Q: What is the target?

A: A SWIM zinc finger family protein from Lactobacillus delbrueckii, possibly just one domain of it.

Q: Where does the binder, a 74-residue minibinder, sit? Here are the sequences.

Target: MTLQWRKLFSNRILDRGRDYWKKDWVYAPSYSELPAGIHCRVGKPGQSYDVTIDFSDDWSEIKWMDCDCPYAAEGYNCKHEAACLYATELFIEGMQAIQEPLTSELPASDRKKRQEEIIEKVYGLDVTPKIGTI

Starting binder: QRSSSSSRSRLYEELSFFFKQQKRISQREFREFVRELKELLRERVKEMSPEEREELVAEAKLAVAIFFFALFRQ

Here is the predicted structure of the unmutated complex.
């Protein structure tokens, strides 16, 4: 499921963050795995700030956010943090999604062959055995 | 320091074929990839030891990162 991070911001801040992201003012995104986290620089060239966002180990929750801008120093969630999340939310969703199979048991299912066919379509190549070879 | 590992296996090879065929992917294609990777992991993890699962997780995280950056590079 998608992390609901937009609720951490006012609509005004979300709009400003989206504008920064659309302007390509989010730079050098990087991530870590221990702890699970994201780092970006955000802002106009020559006037950017460091954003760090720390997550639960399964990427399902934001534990804290930090930005060295003046607005964040006052204790508010800022447009730079929002811009970072706009720029990296698909990555966060991907990291969260791959954790589900590792932390939950699957019911027995006969869907395996259908899933392999979907994977072949996504890759654009026949990377799995044909029907009837096994 | 970089996440390079000897477990560059079938998953990495599958991603390399996809990446060579696609110079750029859409947000929708990325979400589809993630959904299908999740289903693939769900099936494979049932047959693996804890050590094999750790290697598979490392491959899956690398795959997500590679596909994510394909949204923005090309």
């Amino acid at each position: 499921m998608t992390l609901q991070w937009r609720k951490l911001f006012s609509n005004r801040i979300l709009d400003r963050g989206r504008d920064y992201w659309k302007k390509d003012w989010v730079y050098a995104p990087s991530y870590s795995e221990l702890p699970a986290g994201i780092h970006c620089r955000v802002g106009k060239p020559g006037q950017s700030y460091d954003v760090t966002i720390d997550f639960s180990d399964d990427w399902s929750e934001i534990k804290w956010m930090d930005c060295d801008c003046p607005y964040a120093a006052e204790g508010y969630n800022c447009k730079h943090e929002a811009a970072c999340l706009y720029a990296t939310e698909l990555f966060i969703e991907g990291m969260q999604a791959i954790q589900e199979p590792l932390t939950s048991e699957l019911p027995a299912s006969d869907r395996k062959k259908r899933q392999e066919e979907i994977i072949e379509k996504v890759y654009g190549l026949d990377v799995t055995p044909k029907i009837g070879t096994i | 320091q970089r996440s390079s590992s000897s477990s560059r296996s079938r998953l990495y090879e599958e991603l390399s074929f996809f990446f060579k065929q696609q110079k750029r992917i859409s947000q929708r294609e990325f979400r589809e990839f993630v959904r299908e990777l999740k289903e693939l992991l769900r099936e494979r993890v049932k047959e693996m030891s804890p050590e094999e699962r750790e290697e598979l997780v490392a491959e899956a995280k690398l795959a997500v990162a590679i596909f994510f950056f394909a949204l923005f590079r090309q």

A: Its second and third helices lie along a largely hydrophobic helical stretch of the target, around Leu90 to Leu102, and reach a strand carrying Tyr31. Every structure and binding outcome here is computed; none is measured.

Q: Take a binder with isoleucine in place of Phe17, methionine in place of Leu37 and leucine in place of Glu39. Only Leu37 touches the target, at Ile98. Does this undermine the starting design?

A: Yes, predicted binding weakens. Met37 still meets Ile98, but the binder docks differently, and no single replacement can be blamed.

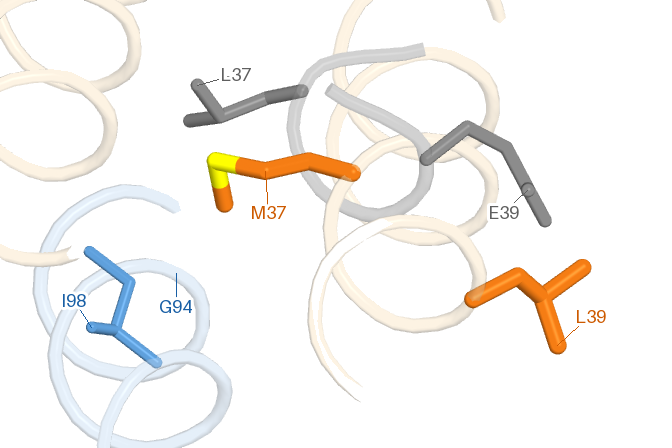
Methionine in place of Leu37 and leucine in place of Glu39, near target Gly94 and Ile98, with old side chains gray, new ones orange and target residues blue. Only one of the repeated predictions is pictured each time, with dashes for its possible hydrogen bonds; the discussion ignores those that don't recur across predictions.

Q: Suppose it had glutamine in place of Glu14, threonine in place of Glu39 and alanine in place of Val64. Glu14 touches target Val127, Glu39 nothing, and Val64 lies against Gly94, Met95 and Ile98.

A: Probably little change. Gln14 and Thr39 make no lasting contact, and Ala64 only grazes Ile98. A different docking may compensate. The starting design remains the current lead.

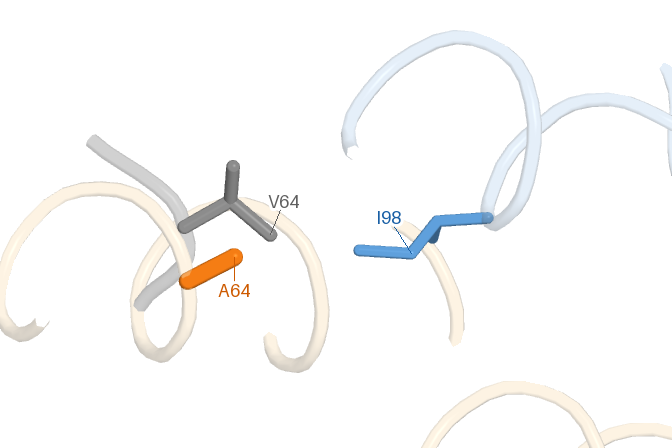
Alanine in place of Val64, with target Ile98.

Q: Explain the effect of lysine in place of Phe17, serine in place of Arg31 and aspartate in place of Glu43. Only Arg31 contacts the target, touching Leu90 and pairing with Glu93.

A: They erode predicted binding badly, leaving no reliable docking. Serine is too short and uncharged to do arginine's job, though the other replacements may contribute.

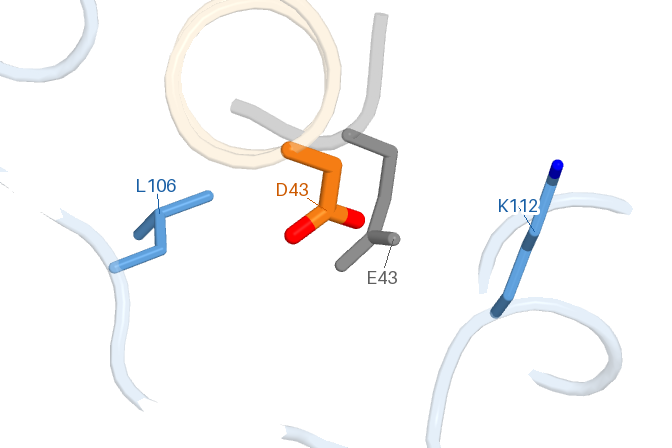
Aspartate in place of Glu43, overlaid on the earlier pose, with target Leu106 and Lys112.

Q: What happens with glutamate in place of Ala60 and methionine in place of both Phe68 and Phe72? Ala60 touches target Ile98, Phe68 meets Thr88, Leu90 and Phe91, and Phe72 grazes Ala87.

A: Binding probably deteriorates sharply, and no dependable pose emerges. Putting a charge beside Ile98 and removing two aromatic rings could each hurt on this greasy surface.

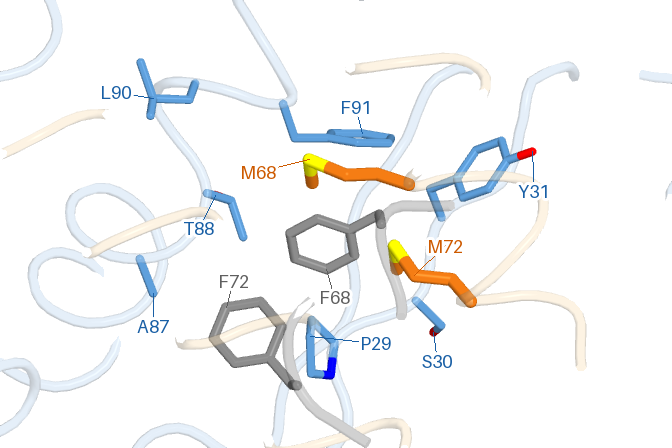
Methionine in place of Phe68 and Phe72, with target Ala87, Thr88, Leu90 and Phe91.

Q: Would I regret ordering methionine in place of Val45? That second-helix valine only brushes target Pro101 and Leu102.

A: No, predicted binding improves, making this mutant the current lead. Met45 rests against both residues, its longer nonpolar chain apparently spanning a gap valine leaves.

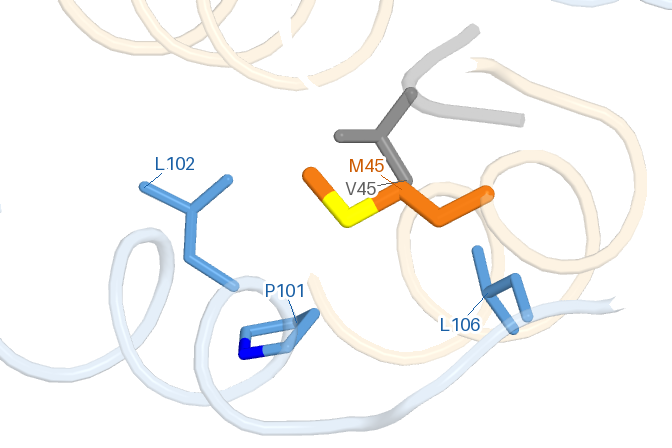
Methionine in place of Val45, with target Pro101, Leu102 and Leu106.

Q: Your verdict on lysine in place of both Arg31 and Arg53, plus methionine in place of Leu71? Arg31 touches target Leu90, while Arg53 grazes Leu102 and Leu71 grazes Leu90.

A: Neither help nor hindrance, as modelled, so they aren't kept. In a different pose, Lys31 retains Leu90, Lys53 pairs with target Glu105 and Met71 loses contact. Gains and losses may cancel.

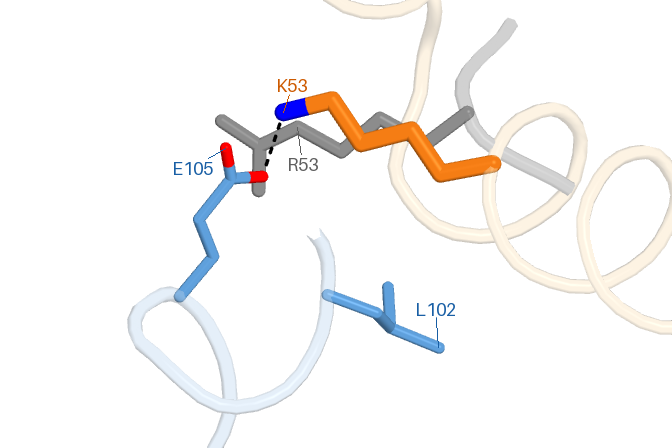
Lysine in place of Arg53, with target Leu102 and Glu105.

Q: Does glycine in place of Ala65, which sits against target Tyr31, undermine the current lead?

A: Yes, predicted binding falls. Gly65 only skims Tyr31 and Phe91. Losing the methyl group probably loosens the fit, and glycine may destabilize the third helix.

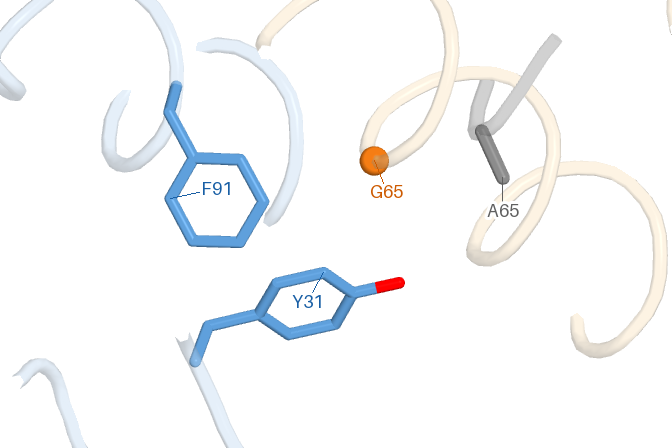
Glycine in place of Ala65, with target Tyr31 and Phe91.

Q: Suppose we introduce alanine in place of Ser6, isoleucine in place of Leu41 and leucine in place of Pro50. Only Leu41 touches the target, at Ile98.

A: Binding would likely improve, and this becomes the current lead, retaining Met45. Ala6 makes no contact, Ile41 meets Ile98 and Pro101, and Leu50 reaches target Leu106. Binder Lys61 trades contact with target Glu33 for a hydrogen bond to Gln99. Wider hydrophobic coverage plausibly helps, but the credit can't be divided.

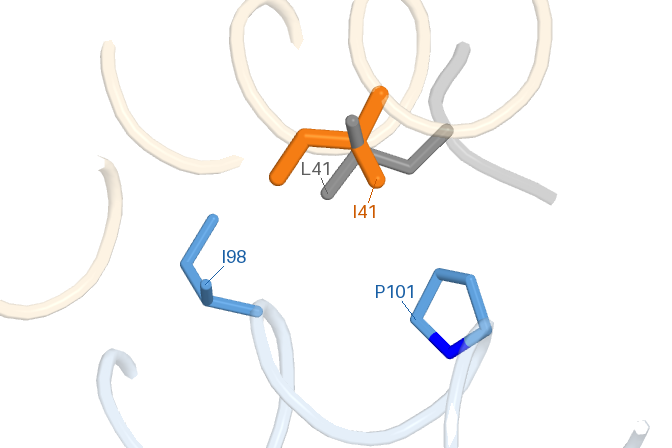
Isoleucine in place of Leu41, with target Ile98 and Pro101.

Q: Briefly, how does asparagine in place of Gln1, a terminal residue with no stable contact, change binding?

A: It leaves predicted binding as is and isn't adopted. Asn1 also stays free, as expected of a similar amide at a loose end.

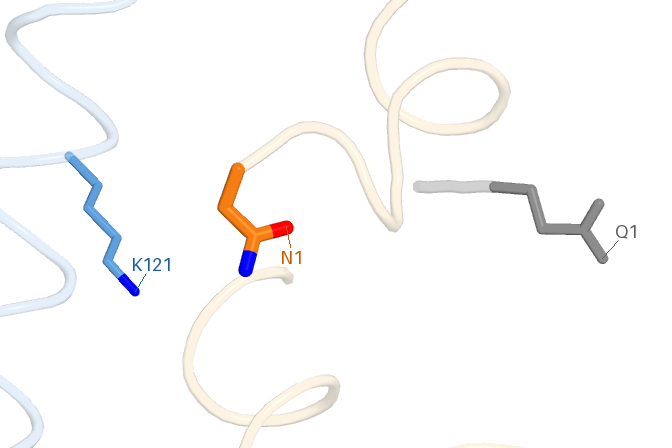
Asparagine in place of Gln1, with target Lys121.

Q: What happens with lysine in place of Arg53, glutamine in place of Glu54 and arginine in place of Leu62? Arg53 grazes target Leu102 and Glu105, Glu54 touches Leu102 and Ile118 and pairs with Arg114, and Leu62 meets Tyr123.

A: Binding probably deteriorates. Lys53 pairs with Glu105, but Gln54 keeps only Ile118, and Arg62 leaves Tyr123 to graze Tyr31. The lost Arg114 salt bridge is one suspect.

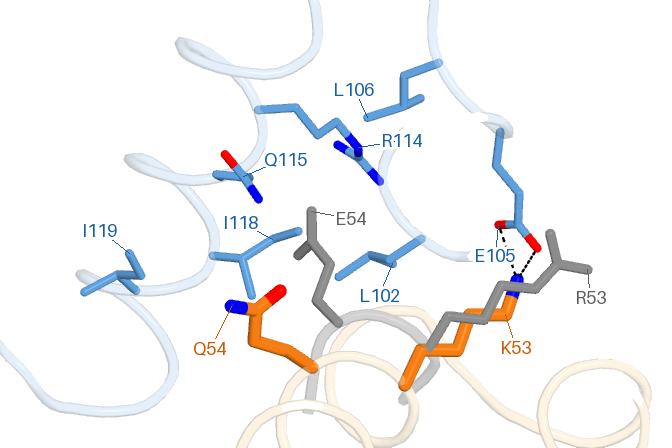
Glutamine in place of Glu54 and lysine in place of Arg53, with target Leu102, Glu105, Arg114 and Ile118.

Q: Would I regret arginine in place of both Leu11 and Lys38, with leucine in place of Ala63? Only Lys38 contacts the target, touching Ala97 and Pro101 and pairing with Glu100.

A: Probably; predicted binding gets worse. Arg38 keeps those partners and the other two still touch nothing, so the contacts don't explain it.

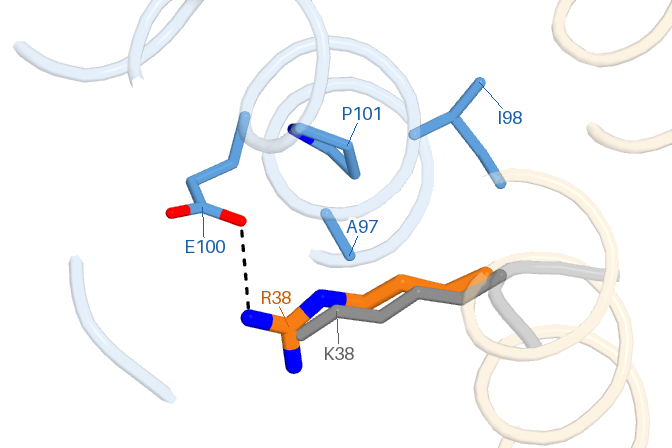
Arginine in place of Lys38, with target Ala97, Glu100 and Pro101.

Q: Is tyrosine in place of Phe68, which lies against target Thr88 and Phe91, a help, a hindrance or neither?

A: A predicted hindrance. Tyr68 keeps both contacts and hydrogen-bonds to the target's Ala87 backbone, but binder Phe69 loses target Ser30. Accommodating the hydroxyl may cost more than the bond repays.

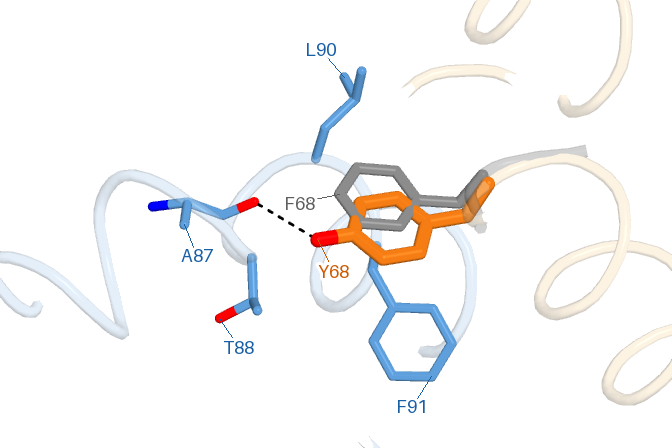
Tyrosine in place of Phe68, with target Ala87, Thr88 and Phe91.

Q: Does arginine in place of Lys38 alone undermine the current lead's contacts with target Ala97, Glu100 and Pro101?

A: Predicted binding keeps pace, and lysine stays. Arg38 loses Pro101 but keeps the Glu100 salt bridge and hydrogen-bonds to Ala97's backbone. Either positive residue seems to serve, which casts suspicion on the earlier mutant's Arg11 or Leu63.

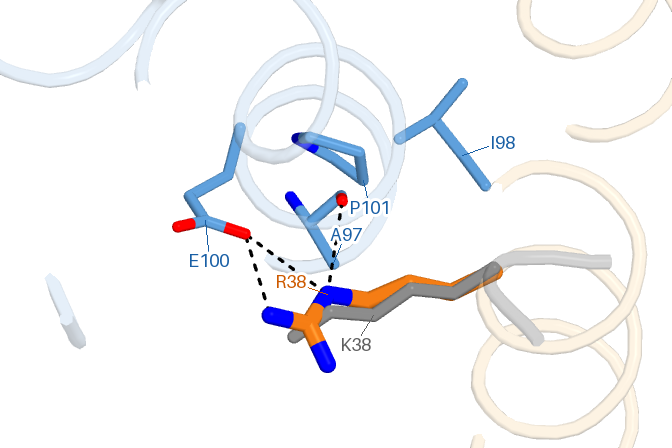
Arginine in place of Lys38, with target Ala97, Glu100 and Pro101.

Q: Suppose the third helix had threonine in place of Glu51, which has no lasting target contact.

A: Probably little change, so it isn't kept. Thr51 hydrogen-bonds to target Arg114, but such a bond may merely replace one to water.

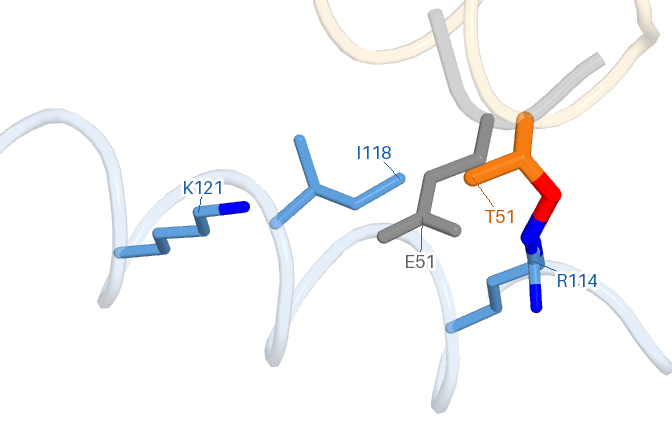
Threonine in place of Glu51, with target Arg114, Ile118 and Lys121.

Q: Explain the effect of phenylalanine in place of Leu37, alanine in place of Glu54 and glycine in place of Ala58. Leu37 touches target Ile98, Glu54 holds Leu102, Arg114 and Ile118, and Ala58 grazes Ile118, Ile119 and Val122.

A: They erode predicted binding severely. Phe37 only skims Ile98, Ala54 only skims Leu102, and Gly58 loses contact. Poorer packing and the missing salt bridge probably add up.

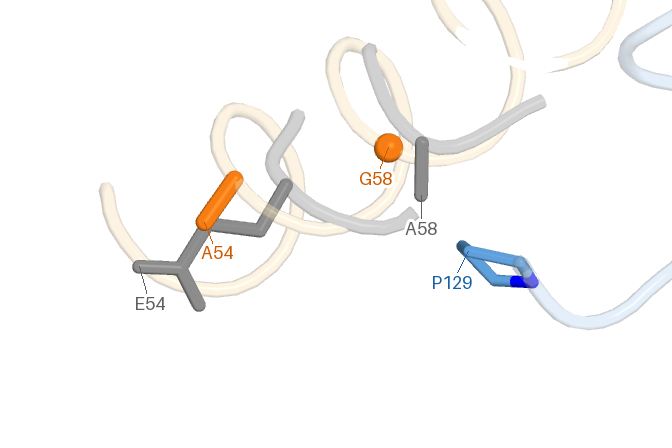
Alanine in place of Glu54 and glycine in place of Ala58, with target Pro129.

Q: What happens with phenylalanine in place of Leu62, the neighbor of target Tyr123?

A: Binding probably stays level, and leucine remains. Phe62 leaves Tyr123 and brushes Tyr31, suggesting that the Tyr123 contact is dispensable.

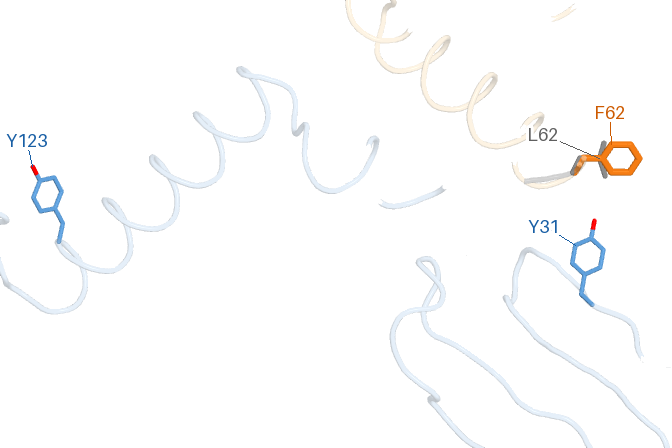
Phenylalanine in place of Leu62, with target Tyr31 and Tyr123.

Q: Would I regret leucine in place of Phe30, lysine in place of Glu54 and tyrosine in place of Phe72? Both phenylalanines touch target Leu90, Phe30 also meets Phe91, and Glu54 pairs with Arg114 while touching Leu102 and Ile118.

A: Probably; predicted binding gets much worse. Leu30 loses Phe91, Tyr72 loses contact, and Lys54 keeps only Leu102. Repulsion from Arg114 may compound the thinner aromatic packing.

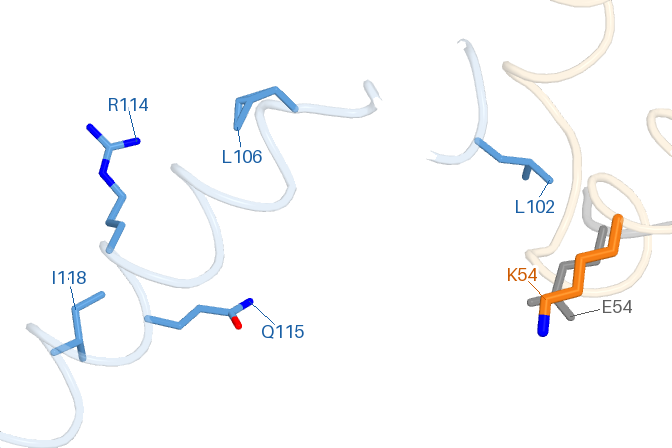
Lysine in place of Glu54, with target Leu102, Arg114 and Ile118.

Q: And your verdict on tryptophan in place of Leu62, again beside target Tyr123?

A: A hindrance, as modelled. Trp62 still meets Tyr123, so contacts don't explain it. Since phenylalanine is tolerated, the larger ring system may be too bulky.

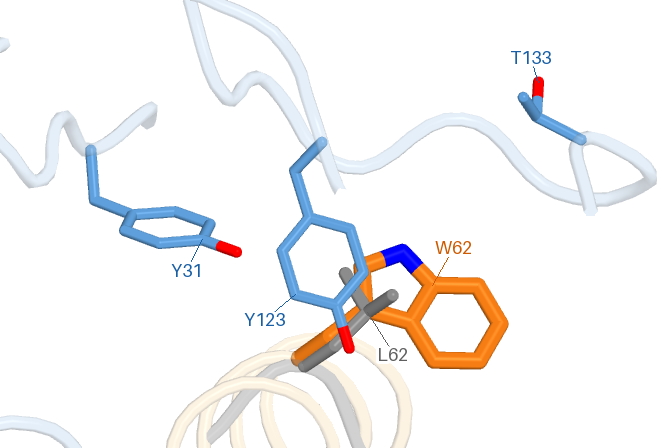
Tryptophan in place of Leu62, with target Tyr31 and Tyr123.

Q: Do leucine in place of Arg42, isoleucine in place of Glu54 and methionine in place of Lys61 undermine the current lead? In its model, the originals pair with target Glu100, Arg114 and Glu33 respectively, and Lys61 hydrogen-bonds to Gln99.

A: Yes, predicted binding drops. Leu42 still touches Pro101, Ile54 meets Leu102, Arg114 and Ile118, and Met61 meets Met95, Ile98 and Gln99. Packing apparently can't make up for the lost polar bonds, though no replacement is isolated.

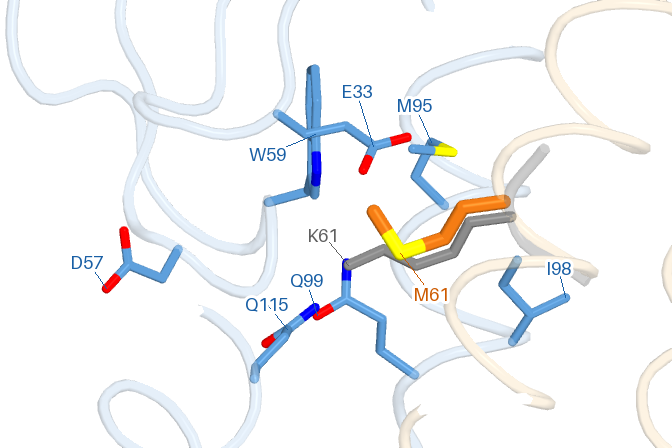
Methionine in place of Lys61, with target Glu33, Met95, Ile98 and Gln99.

Q: Which design comes out best?

A: The one carrying Ala6, Ile41, Met45 and Leu50, predicted to bind far better than the start.

Final binder: QRSSSASRSRLYEELSFFFKQQKRISQREFREFVRELKELIRERMKEMSLEEREELVAEAKLAVAIFFFALFRQ

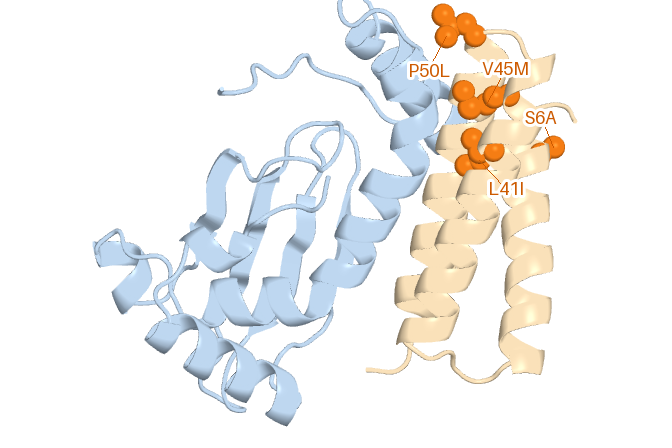
The final complex, target pale blue and binder pale orange, with side chains that differ from the start as orange spheres.

Q: So what does this target want?

A: The predictions favor a long hydrophobic face. Binder Phe30, Phe68, Phe69 and Phe72 cover the target's Leu90 and Phe91 patch, with small Ala65 against Tyr31. Aliphatic binder residues at 37, 41, 57 and 64 surround target Ile98, while Met45 and Leu50 extend coverage over Pro101, Leu102 and Leu106.

They also favor complementary charges around that face: positive binder residues at 31, 38, 42 and 61 for target Glu93, Glu100 and Glu33, and glutamate at 54 for Arg114. Every mutant replacing Glu54 fares worse, though each carries other replacements too. The clearest things to avoid in the binder are glycine at 65, tyrosine at 68 and tryptophan at 62, and an added hydrogen bond alone is no promise of better predicted binding.